# Editing a minibinder against UPF0234 protein COU74_00620

The target, bacterial UPF0234 protein COU74_00620 (possibly one domain of it): MAKEHSMDITIQFDFQELKNAVEQTKKEAVNRFDLKDANVEIELSEDNIKITAQSEMQIDSIHGILIKKMISRSVSPLVLKREPAKEIGGMRMREEMKLIKALDQENGKKIANIIRESFPKSKPNIQGDTVRVTSQSIDELQQIIATLRADEKLALPLEFGNYR

The starting design, a minibinder of 92 residues: ESEEERLRRFQEALDKMARIAHENEQNNGNYSRFSSELNEKRAEILAKFSIEELEEFGAILTKEEGINEKLYFRILQVIFQLIKEKEKEEKQ

Structure prediction before any mutation:
């Protein structure tokens, strides 16, 4: 029988590590010269992060700090989807960033279609929030990973694992 | 190395990656294939930086005006993967 290899394609991250990165960001923002008088607020919830400051420039500075802390804690910065900052009165600006927590059905279908088109001998299978890919070649699985990471239309923090 | 010198090295790396991306857009044949090779070239350019430098580069990218959103996303993705690989090597 032909030997088959497989992997799972998912979106996931450690929420506790994200929370830790947010707390580190709060601590650094208090000490930054350009931020210490900005009355910075950073709120983490299950589905978003809200940053409040006095300007878009200050929000961008806070975002940069957050990205650095997330990378340091092995949380992909690509889980953050930024929404345009809005004025909320009192000379304050607020930006909401949505958390990409799972691979939804629409994006699972996009991924499966890309794999079918570029790797017709492989077999992608959508299983809830996971796409499992089966191939006769480990090299092909690696090529699939490289292709998905390089795809210009996907802006997703994909994780690849559960290799067999 | 001074902060100014480090920022110059970051800018040189960004300029190289932007040029490669521009050339790829002009020569779009097998888009999927060229995109994979482009990411390999980005990883080679960025591999010369330490983990701490890559973390700083990631933070600076969010402030860079005029950067293409697709280029931003790709560079950040490569930085994250490189750091994970470098951390794995250091623990061995």
């Amino acid at each position: 029988m032909a030997k088959e290899h497989s992997m799972d394609i998912t979106i996931q991250f450690d929420f506790q590590e994200l929370k830790n990165a947010v707390e580190q960001t709060k601590k650094e923002a208090v000490n930054r010269f350009d931020l210490k008088d900005a009355n910075v607020e950073i709120e983490l919830s299950e589905d978003n992060i809200k940053i409040t400051a006095q300007s878009e420039m200050q929000i961008d500075s806070i975002h940069g700090i957050l990205i650095k802390k997330m990378i340091s804690r092995s949380v992909s910065p690509l889980v953050l989807k930024r929404e345009p900052a809005k004025e909320i009165g009192g000379m304050r600006m607020r930006e909401e960033m949505k958390l990409i927590k799972a691979l939804d059905q629409e994006n699972g279908k996009k991924i499966a279609n890309i794999i079918r088109e570029s790797f017709p001998k492989s077999k992608p299978n959508i299983q809830g929030d996971t796409v499992r890919v089966t191939s006769q070649s480990i090299d092909e699985l690696q090529q699939i990973i490289a292709t998905l990471r390089a795809d210009e239309k996907l802006a997703l923090p994909l994780e690849f694992g559960n290799y067999r | 190395e001074s902060e100014e010198e480090r920022l110059r090295r970051f800018q040189e790396a960004l300029d190289k990656m932007a040029r490669i991306a521009h050339e790829n857009e002009q020569n779009n044949g097998n888009y999927s294939r060229f995109s994979s090779e482009l990411n390999e070239k980005r990883a080679e350019i960025l591999a010369k930086f330490s983990i701490e430098e890559l973390e700083e580069f990631g933070a600076i990218l969010t402030k860079e005006e005029g950067i293409n959103e697709k280029l931003y996303f790709r560079i950040l993705q490569v930085i994250f993967q490189l750091i994970k690989e470098k951390e794995k090597e250091e623990k061995q």

The site on the target includes a helix carrying Gly64, Lys68 and Ile71, the loop from Ser74 to Leu78, and a patch running from Ala146 to Glu159. The binder meets it with its second, third and fourth helices. All structures and binding changes here come from computation, not observation.

Each variant carries several edits to the binder and is compared with the baseline, the best design up to that point.

## Ser32 to Arg, Ser36 to Val, Thr62 to Val

On the binder's second helix, Ser32 has no steady partner and Ser36 rests against target Ala146. Thr62, on the third, touches target Gly64 and hydrogen-bonds to target His63 and Arg82.

This variant's predicted engagement with the target intensifies, and it becomes the baseline. Binder Arg32 forms salt bridges with target Glu117 and Asp151 and lies against Ile114 and Thr147. Val36 adds contact with target Thr147, while Val62 gives up the hydrogen bonds and sits against target Asp60, His63 and Gly64. Binder Lys70 loosens its contact with target Glu152. New charge pairing and nonpolar contact plausibly outweigh the losses, though no single edit can be credited.

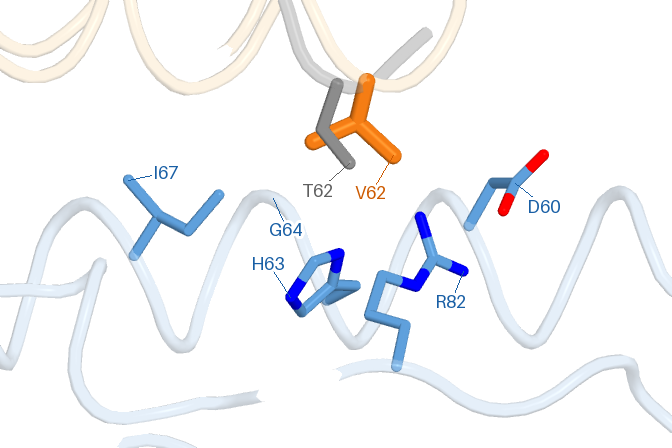
Thr62 to Val near target Asp60, His63, Gly64 and Arg82, with the old side chain gray, the new one orange and target residues blue. Dashes in these pictures mark polar contacts in a single prediction; a bond that most other predictions lack is treated as absent in the text.

## Glu55 to Pro, Ala59 to Glu, Lys63 to Gly

All three lie on the third helix. Glu55 contacts target Lys68, Ala59 contacts target Gly64, and Lys63 touches target Ser61 near the like charge of target Arg32.

Given these edits, the model expects greatly diminished binding, and the baseline stays. No reliable complex emerges, so new contacts cannot be read. Proline and glycine both tend to destabilize helices, which may be the cause.

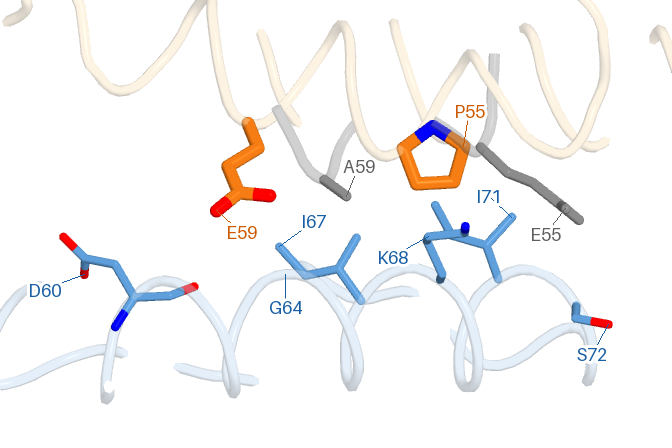
Ala59 to Glu and Glu55 to Pro, laid onto the earlier pose near target Gly64, Lys68 and Ile71.

## Asn39 to Asp, Gln77 to Asn, Ile83 to Leu

Asn39, on the second helix, touches target Ala150. On the fourth, Gln77 meets target Leu78 and Arg149, and Ile83 meets target Ile71.

We flag this variant as probably far looser than the baseline and discard it. Its placement is uncertain. The shorter Asn77 might fall short of the glutamine's partners, but the other edits could equally be responsible.

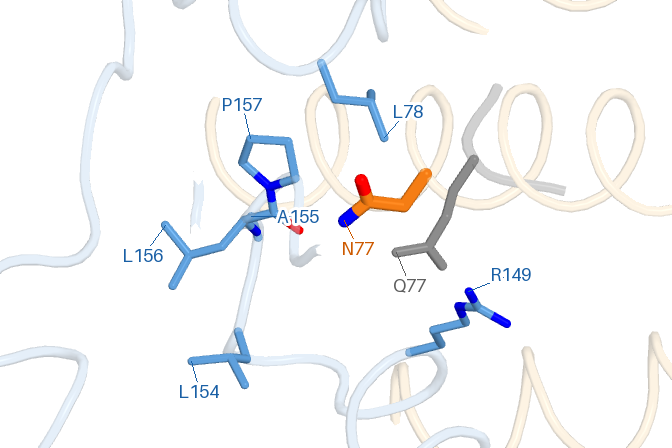
Gln77 to Asn, laid onto the earlier pose near target Leu78 and Arg149.

## Glu55 to Gly, Lys70 to Arg, Leu76 to Val

Glu55 contacts target Lys68. On the fourth helix, Lys70 grazes target Glu152, and Leu76 nestles against target Ile67, Pro77 and Leu78.

Predicted binding goes down sharply, leaving the baseline unchanged. The model cannot settle on a pose. Glycine may weaken the third helix, and valine has less reach into the nonpolar patch than leucine.

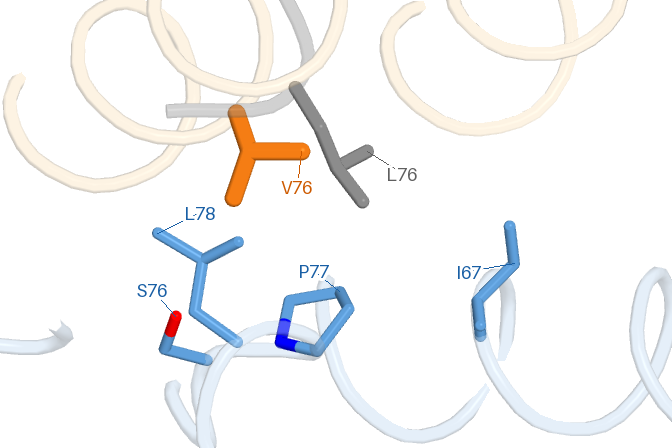
Leu76 to Val beside target Ile67, Pro77 and Leu78.

## Glu55 to Gln, Lys63 to Ile, Lys70 to Phe

These edits remove the charges of Glu55 by target Lys68, Lys63 by target Ser61 and Arg32, and Lys70 by target Glu152.

Engagement with the target likely fades, so the edits are dropped. Gln55 shifts to target Ile71 and Ser72, Ile63 to target Asp60, and Phe70 meets target Glu152 and Lys153. Target Glu152 also gains a salt bridge with binder Arg42 and contact with binder Arg74. Placing nonpolar side chains against charged ones may cost more than these gains return.

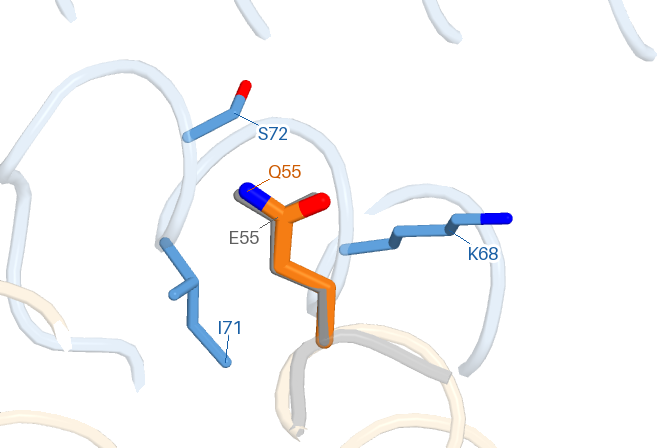
Glu55 to Gln near target Lys68, Ile71 and Ser72.

## Glu55 to Ala, Phe80 to Tyr, Gln81 to Asn

Glu55 touches target Lys68. On the fourth helix, Phe80 lies against target Ile71 and the loop from Ser74 to Pro77, while Gln81 hydrogen-bonds to target Arg149.

Here the model expects much weaker binding, and the baseline holds. There is no dependable structure to inspect. Shortening residues 55 and 81 could remove useful contacts, but the effects cannot be separated.

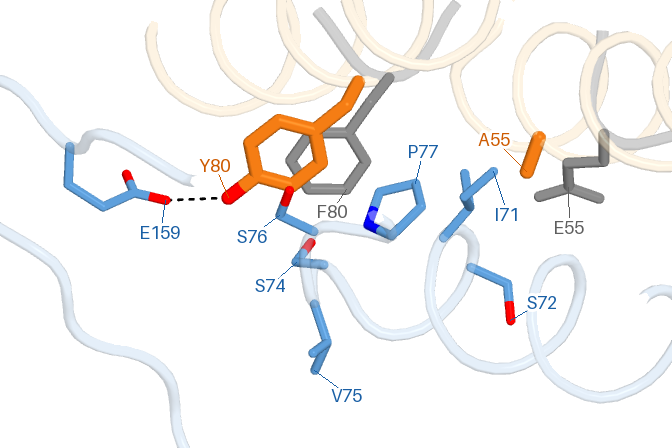
Phe80 to Tyr and Glu55 to Ala near target Ile71, Ser72 and Ser74 to Pro77.

## Asn30 to Glu, Glu87 to Gln

Asn30 sits in a binder loop without a steady target partner. Glu87, on the fourth helix, only brushes target Ser74.

This pair is flagged as probably far looser than the baseline and is set aside. The binder finds no convincing placement, a result these sparse contacts do not explain.

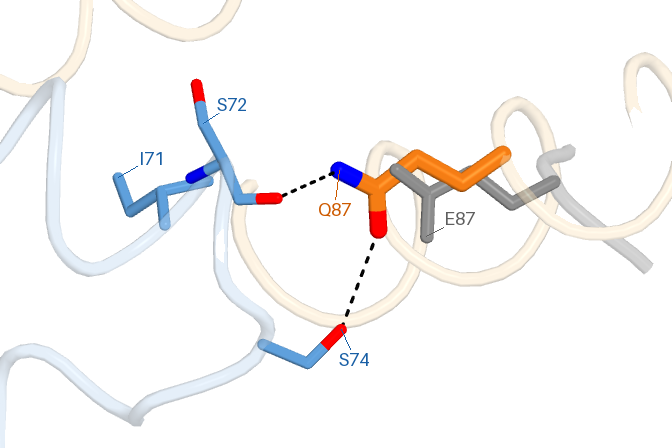
Glu87 to Gln near target Ile71, Ser72 and Ser74.

## Ser35 to Arg, Glu55 to Thr, Phe73 to Tyr

Ser35, on the second helix, touches target Ala150, and Glu55 touches target Lys68. Phe73, on the fourth, contacts target Leu78, Ala155 and Leu156.

Predicted binding stays about where it was, and the baseline is retained. Arg35 adds a salt bridge to target Glu152, and Thr55 touches target Lys68 and Ile71. Tyr73 keeps target Leu78 but trades its other contacts for hydrogen bonds to the backbone of target Leu80 and Arg82. Binder Tyr72 also gains a hydrogen bond to target His63. New polar bonds must repay the cost of displacing water, so gains and losses may cancel.

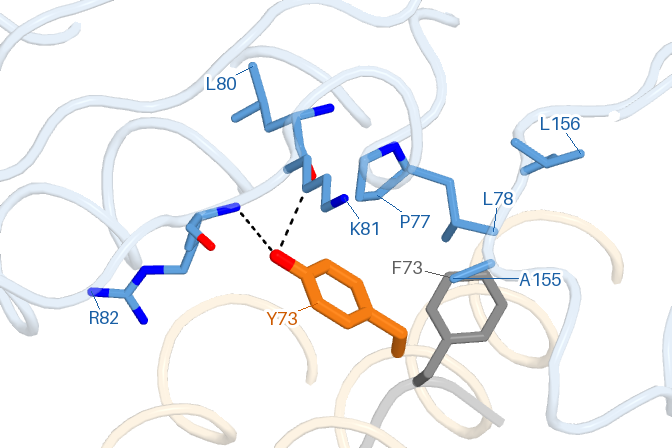
Phe73 to Tyr near target Leu78, Leu80, Arg82, Ala155 and Leu156.

## Ser35 to Leu, Glu55 to Ser, Tyr72 to Leu

Ser35 contacts target Ala150 and Glu55 target Lys68. Tyr72, on the fourth helix, lightly touches target His63 and Ile67.

The variant's modelled engagement fades steeply, and it is not kept. Without a trustworthy pose, the cause stays open; losing Tyr72's ring might disturb the binder's own packing.

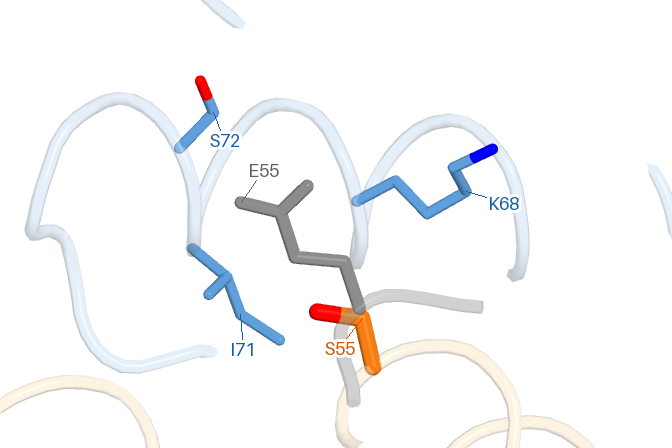
Glu55 to Ser, laid onto the earlier pose near target Lys68, Ile71 and Ser72.

## Ala59 to Leu, Leu76 to Tyr, Glu87 to Asp

Ala59 faces target Gly64, Leu76 meets target Ile67, Pro77 and Leu78, and Glu87 skims target Ser74.

Given these edits, expected binding is greatly diminished, and the baseline stands. The complex is unresolved. Both valine and tyrosine at position 76 have now accompanied large losses, hinting that leucine's size and shape suit this patch.

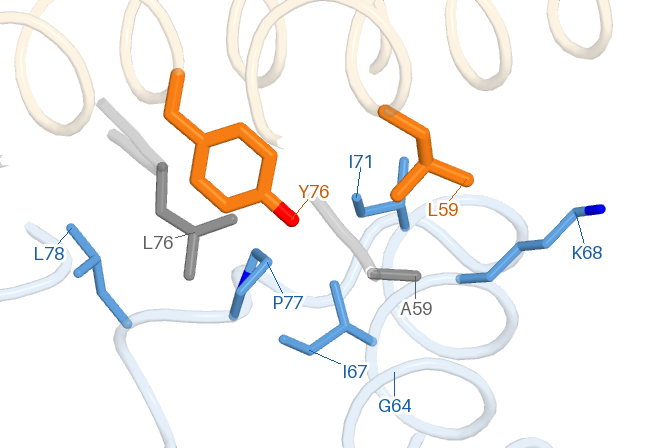
Leu76 to Tyr and Ala59 to Leu near target Gly64, Ile67, Pro77 and Leu78.

## Ser35 to Arg, Ala59 to Tyr, Phe80 to Leu

Ser35 touches target Ala150, Ala59 touches target Gly64, and Phe80 covers target Ile71 and the adjoining loop.

This variant is probably far looser than the baseline in the model, and is rejected. No clear pose results. Arg35 appeared earlier without a net loss, so suspicion falls on the bulky ring at 59 or the missing ring at 80.

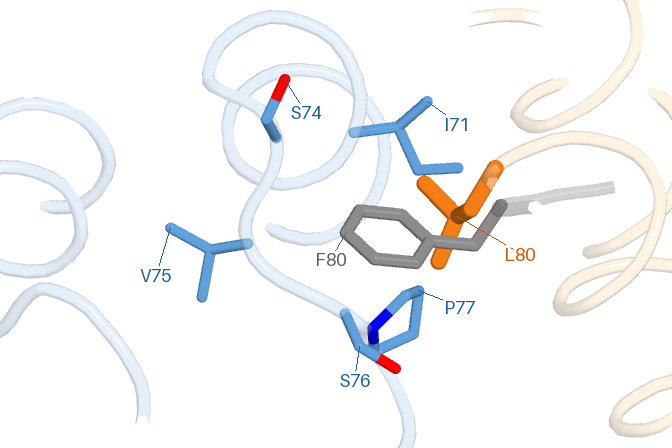
Phe80 to Leu beside target Ile71 and Ser74 to Pro77.

## Glu55 to Ala, Ala59 to Glu

These edits move a negative charge one turn along the third helix, from position 55, touching target Lys68, to position 59, touching target Gly64.

Computed binding drops a long way, so the baseline remains. The model cannot place the binder reliably. Losing the Glu55 contact may matter, although threonine there was tolerated alongside other edits.

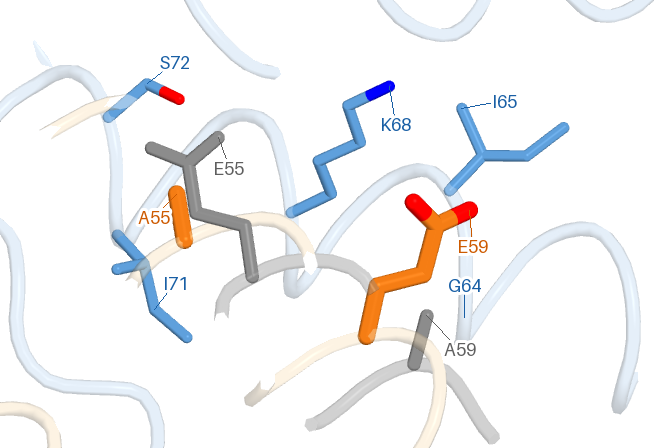
Ala59 to Glu and Glu55 to Ala near target Gly64, Ile65 and Lys68.

## Ser35 to Phe, Glu55 to Asn, Phe80 to Trp

Ser35 meets target Ala150, Glu55 meets target Lys68, and Phe80 fits against target Ile71 and Ser74 to Pro77.

Engagement likely fades severely, and none of the edits is carried forward. The bound arrangement is uncertain. Tryptophan's double ring may crowd the target loop, or phenylalanine may be awkward beside target Ala150.

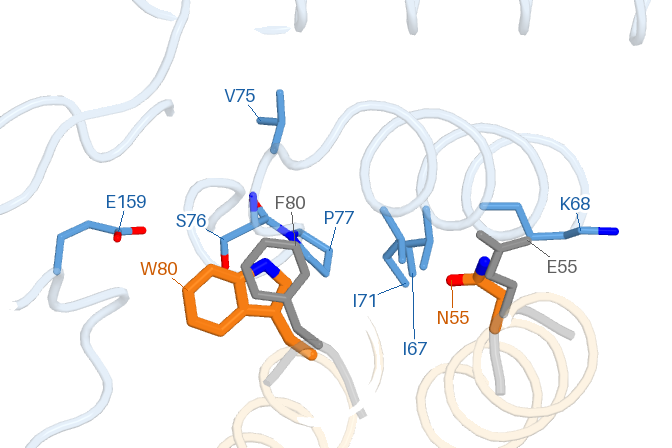
Phe80 to Trp and Glu55 to Asn, laid onto the earlier pose near target Lys68, Ile71, Val75 and Pro77.

## Val62 to Gln, Gln77 to Glu, Phe80 to Asn

Val62 contacts target Asp60, His63 and Gly64. Gln77 contacts target Leu78 and Arg149, and Phe80 lies along target Ile71 and the loop.

With these edits the model expects far poorer binding, and the baseline is unchanged. No credible complex forms. Each edit makes a contact residue more polar, and the small Asn80 probably cannot replace a broad aromatic face.

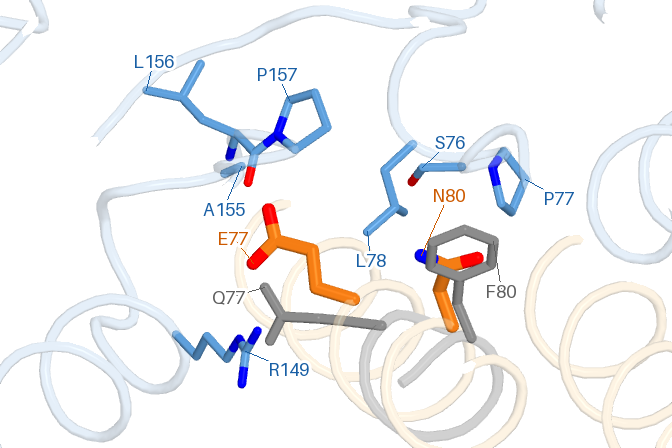
Phe80 to Asn and Gln77 to Glu, laid onto the earlier pose near target Pro77, Leu78 and Arg149.

## Ala59 to Glu, Phe80 to Tyr

Ala59 touches target Gly64, and Phe80 rests against target Ile71 and Ser74 to Pro77.

We flag this pair as probably tighter than the baseline, which it replaces. Glu59 forms salt bridges with target Arg32 and Lys68 and touches Gly64 and Ile65, despite the nearby like charge of target Glu28. Tyr80 keeps the ring's contacts and adds a hydrogen bond to the backbone of target Ser74.

Both edits appeared earlier in variants with large predicted losses, all of which also replaced Glu55 with Ala or Pro. Their value seems to depend on context, perhaps on keeping Glu55. A poor combination does not condemn every edit in it.

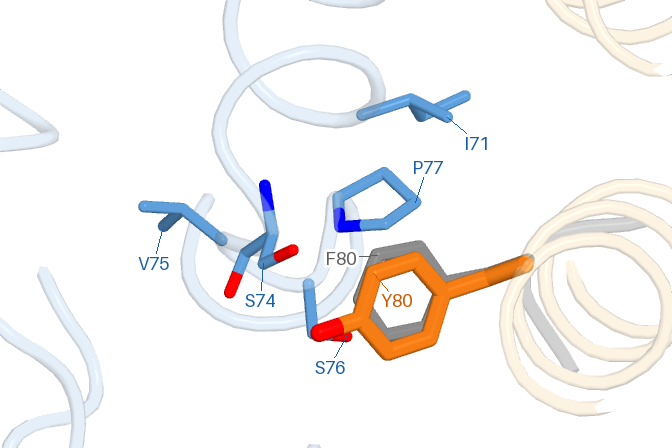
Phe80 to Tyr beside target Ile71 and Ser74 to Pro77.

## Asn39 to Met, Lys70 to Arg, Ile83 to Val

Asn39 contacts target Ala150, while Lys70 and Ile83 only graze target Glu152 and Ile71, respectively.

Predicted binding goes up, and this variant becomes the baseline. Met39 offers target Ala150 a nonpolar partner, Arg70 forms a salt bridge with target Glu152, and Val83 settles against target Ile71. Any of these could contribute. The earlier loss involving Arg70 may therefore have come from its companions, Gly55 and Val76.

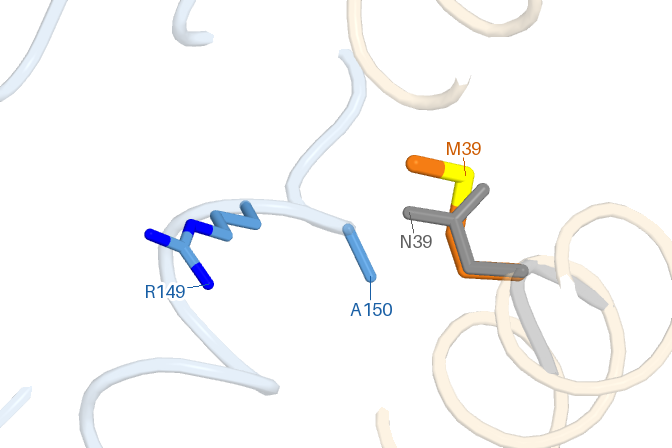
Asn39 to Met beside target Arg149 and Ala150.

## Gly29 to Glu, Glu56 to Asp, Phe73 to Asn

Gly29, in a binder loop, has no steady target contact. Glu56, on the third helix, brushes target Lys68, and Phe73 now contacts target Leu78.

Modelled engagement fades, and the baseline stays. Glu29 finds no partner, Asp56 forms a salt bridge with target Lys68, and Asn73 still touches target Leu78. Binder Tyr72 gains a hydrogen bond to target His63, while Val62 loses target Gly64. A small polar amide probably covers leucine less well than a ring, though losing a flexible loop glycine could also hurt.

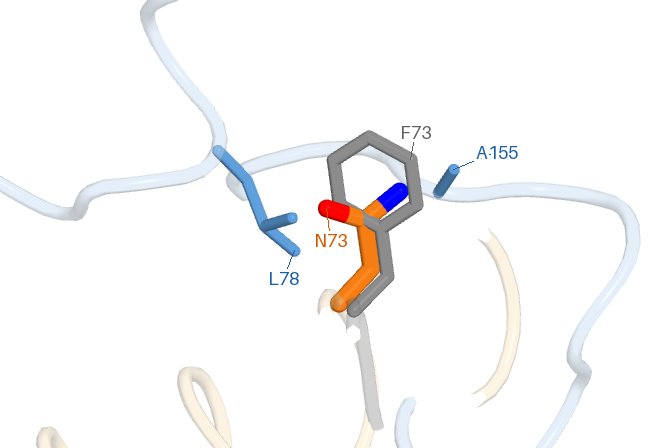
Phe73 to Asn beside target Leu78 and Ala155.

## What this target wants from a binder

The best design combines Ser32 to Arg, Ser36 to Val, Asn39 to Met, Ala59 to Glu, Thr62 to Val, Lys70 to Arg, Phe80 to Tyr and Ile83 to Val. It is predicted to bind far better than the start, with a confidently modelled interface.

Its sequence: ESEEERLRRFQEALDKMARIAHENEQNNGNYRRFSVELMEKRAEILAKFSIEELEEFGEILVKEEGINERLYFRILQVIYQLVKEKEKEEKQ

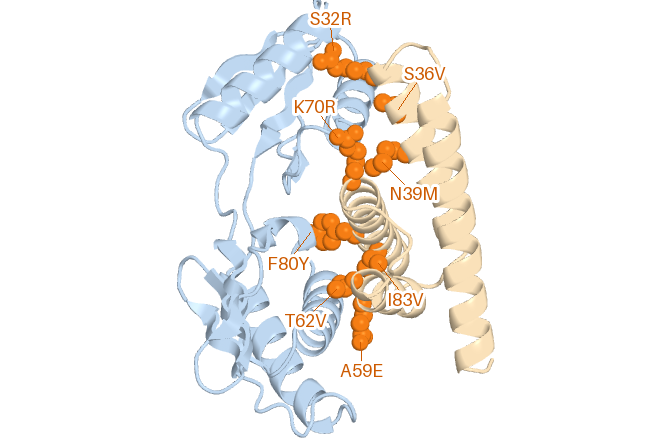
The final complex, with the target pale blue, the binder pale orange and side chains that differ from the start as orange spheres.

The predictions favor a nonpolar center on the binder's fourth helix: Tyr80 against target Ile71 and the Ser74 loop, Leu76 against target Pro77, an aromatic ring at 73 against target Leu78, and Val83 against target Ile71. Nonpolar Val36 and Met39 cover target Ala146, Thr147 and Ala150, while Val62 meets target Asp60, His63 and Gly64.

Around these, they favor complementary charges: binder Arg32 with target Glu117, Glu59 with target Arg32 and Lys68, Arg70 with target Glu152, and Lys84 with target Glu159. Binder Gln77 and Gln81 are best kept beside target Arg149, and Arg74 for its hydrogen bond to the backbone of target Asp151.

They argue against replacing binder Glu55, especially with proline or glycine, resizing Leu76, placing bulky nonpolar residues at 59, or putting Leu, Trp or Asn at 80. Since every edit came with others, these preferences remain inferences from combinations.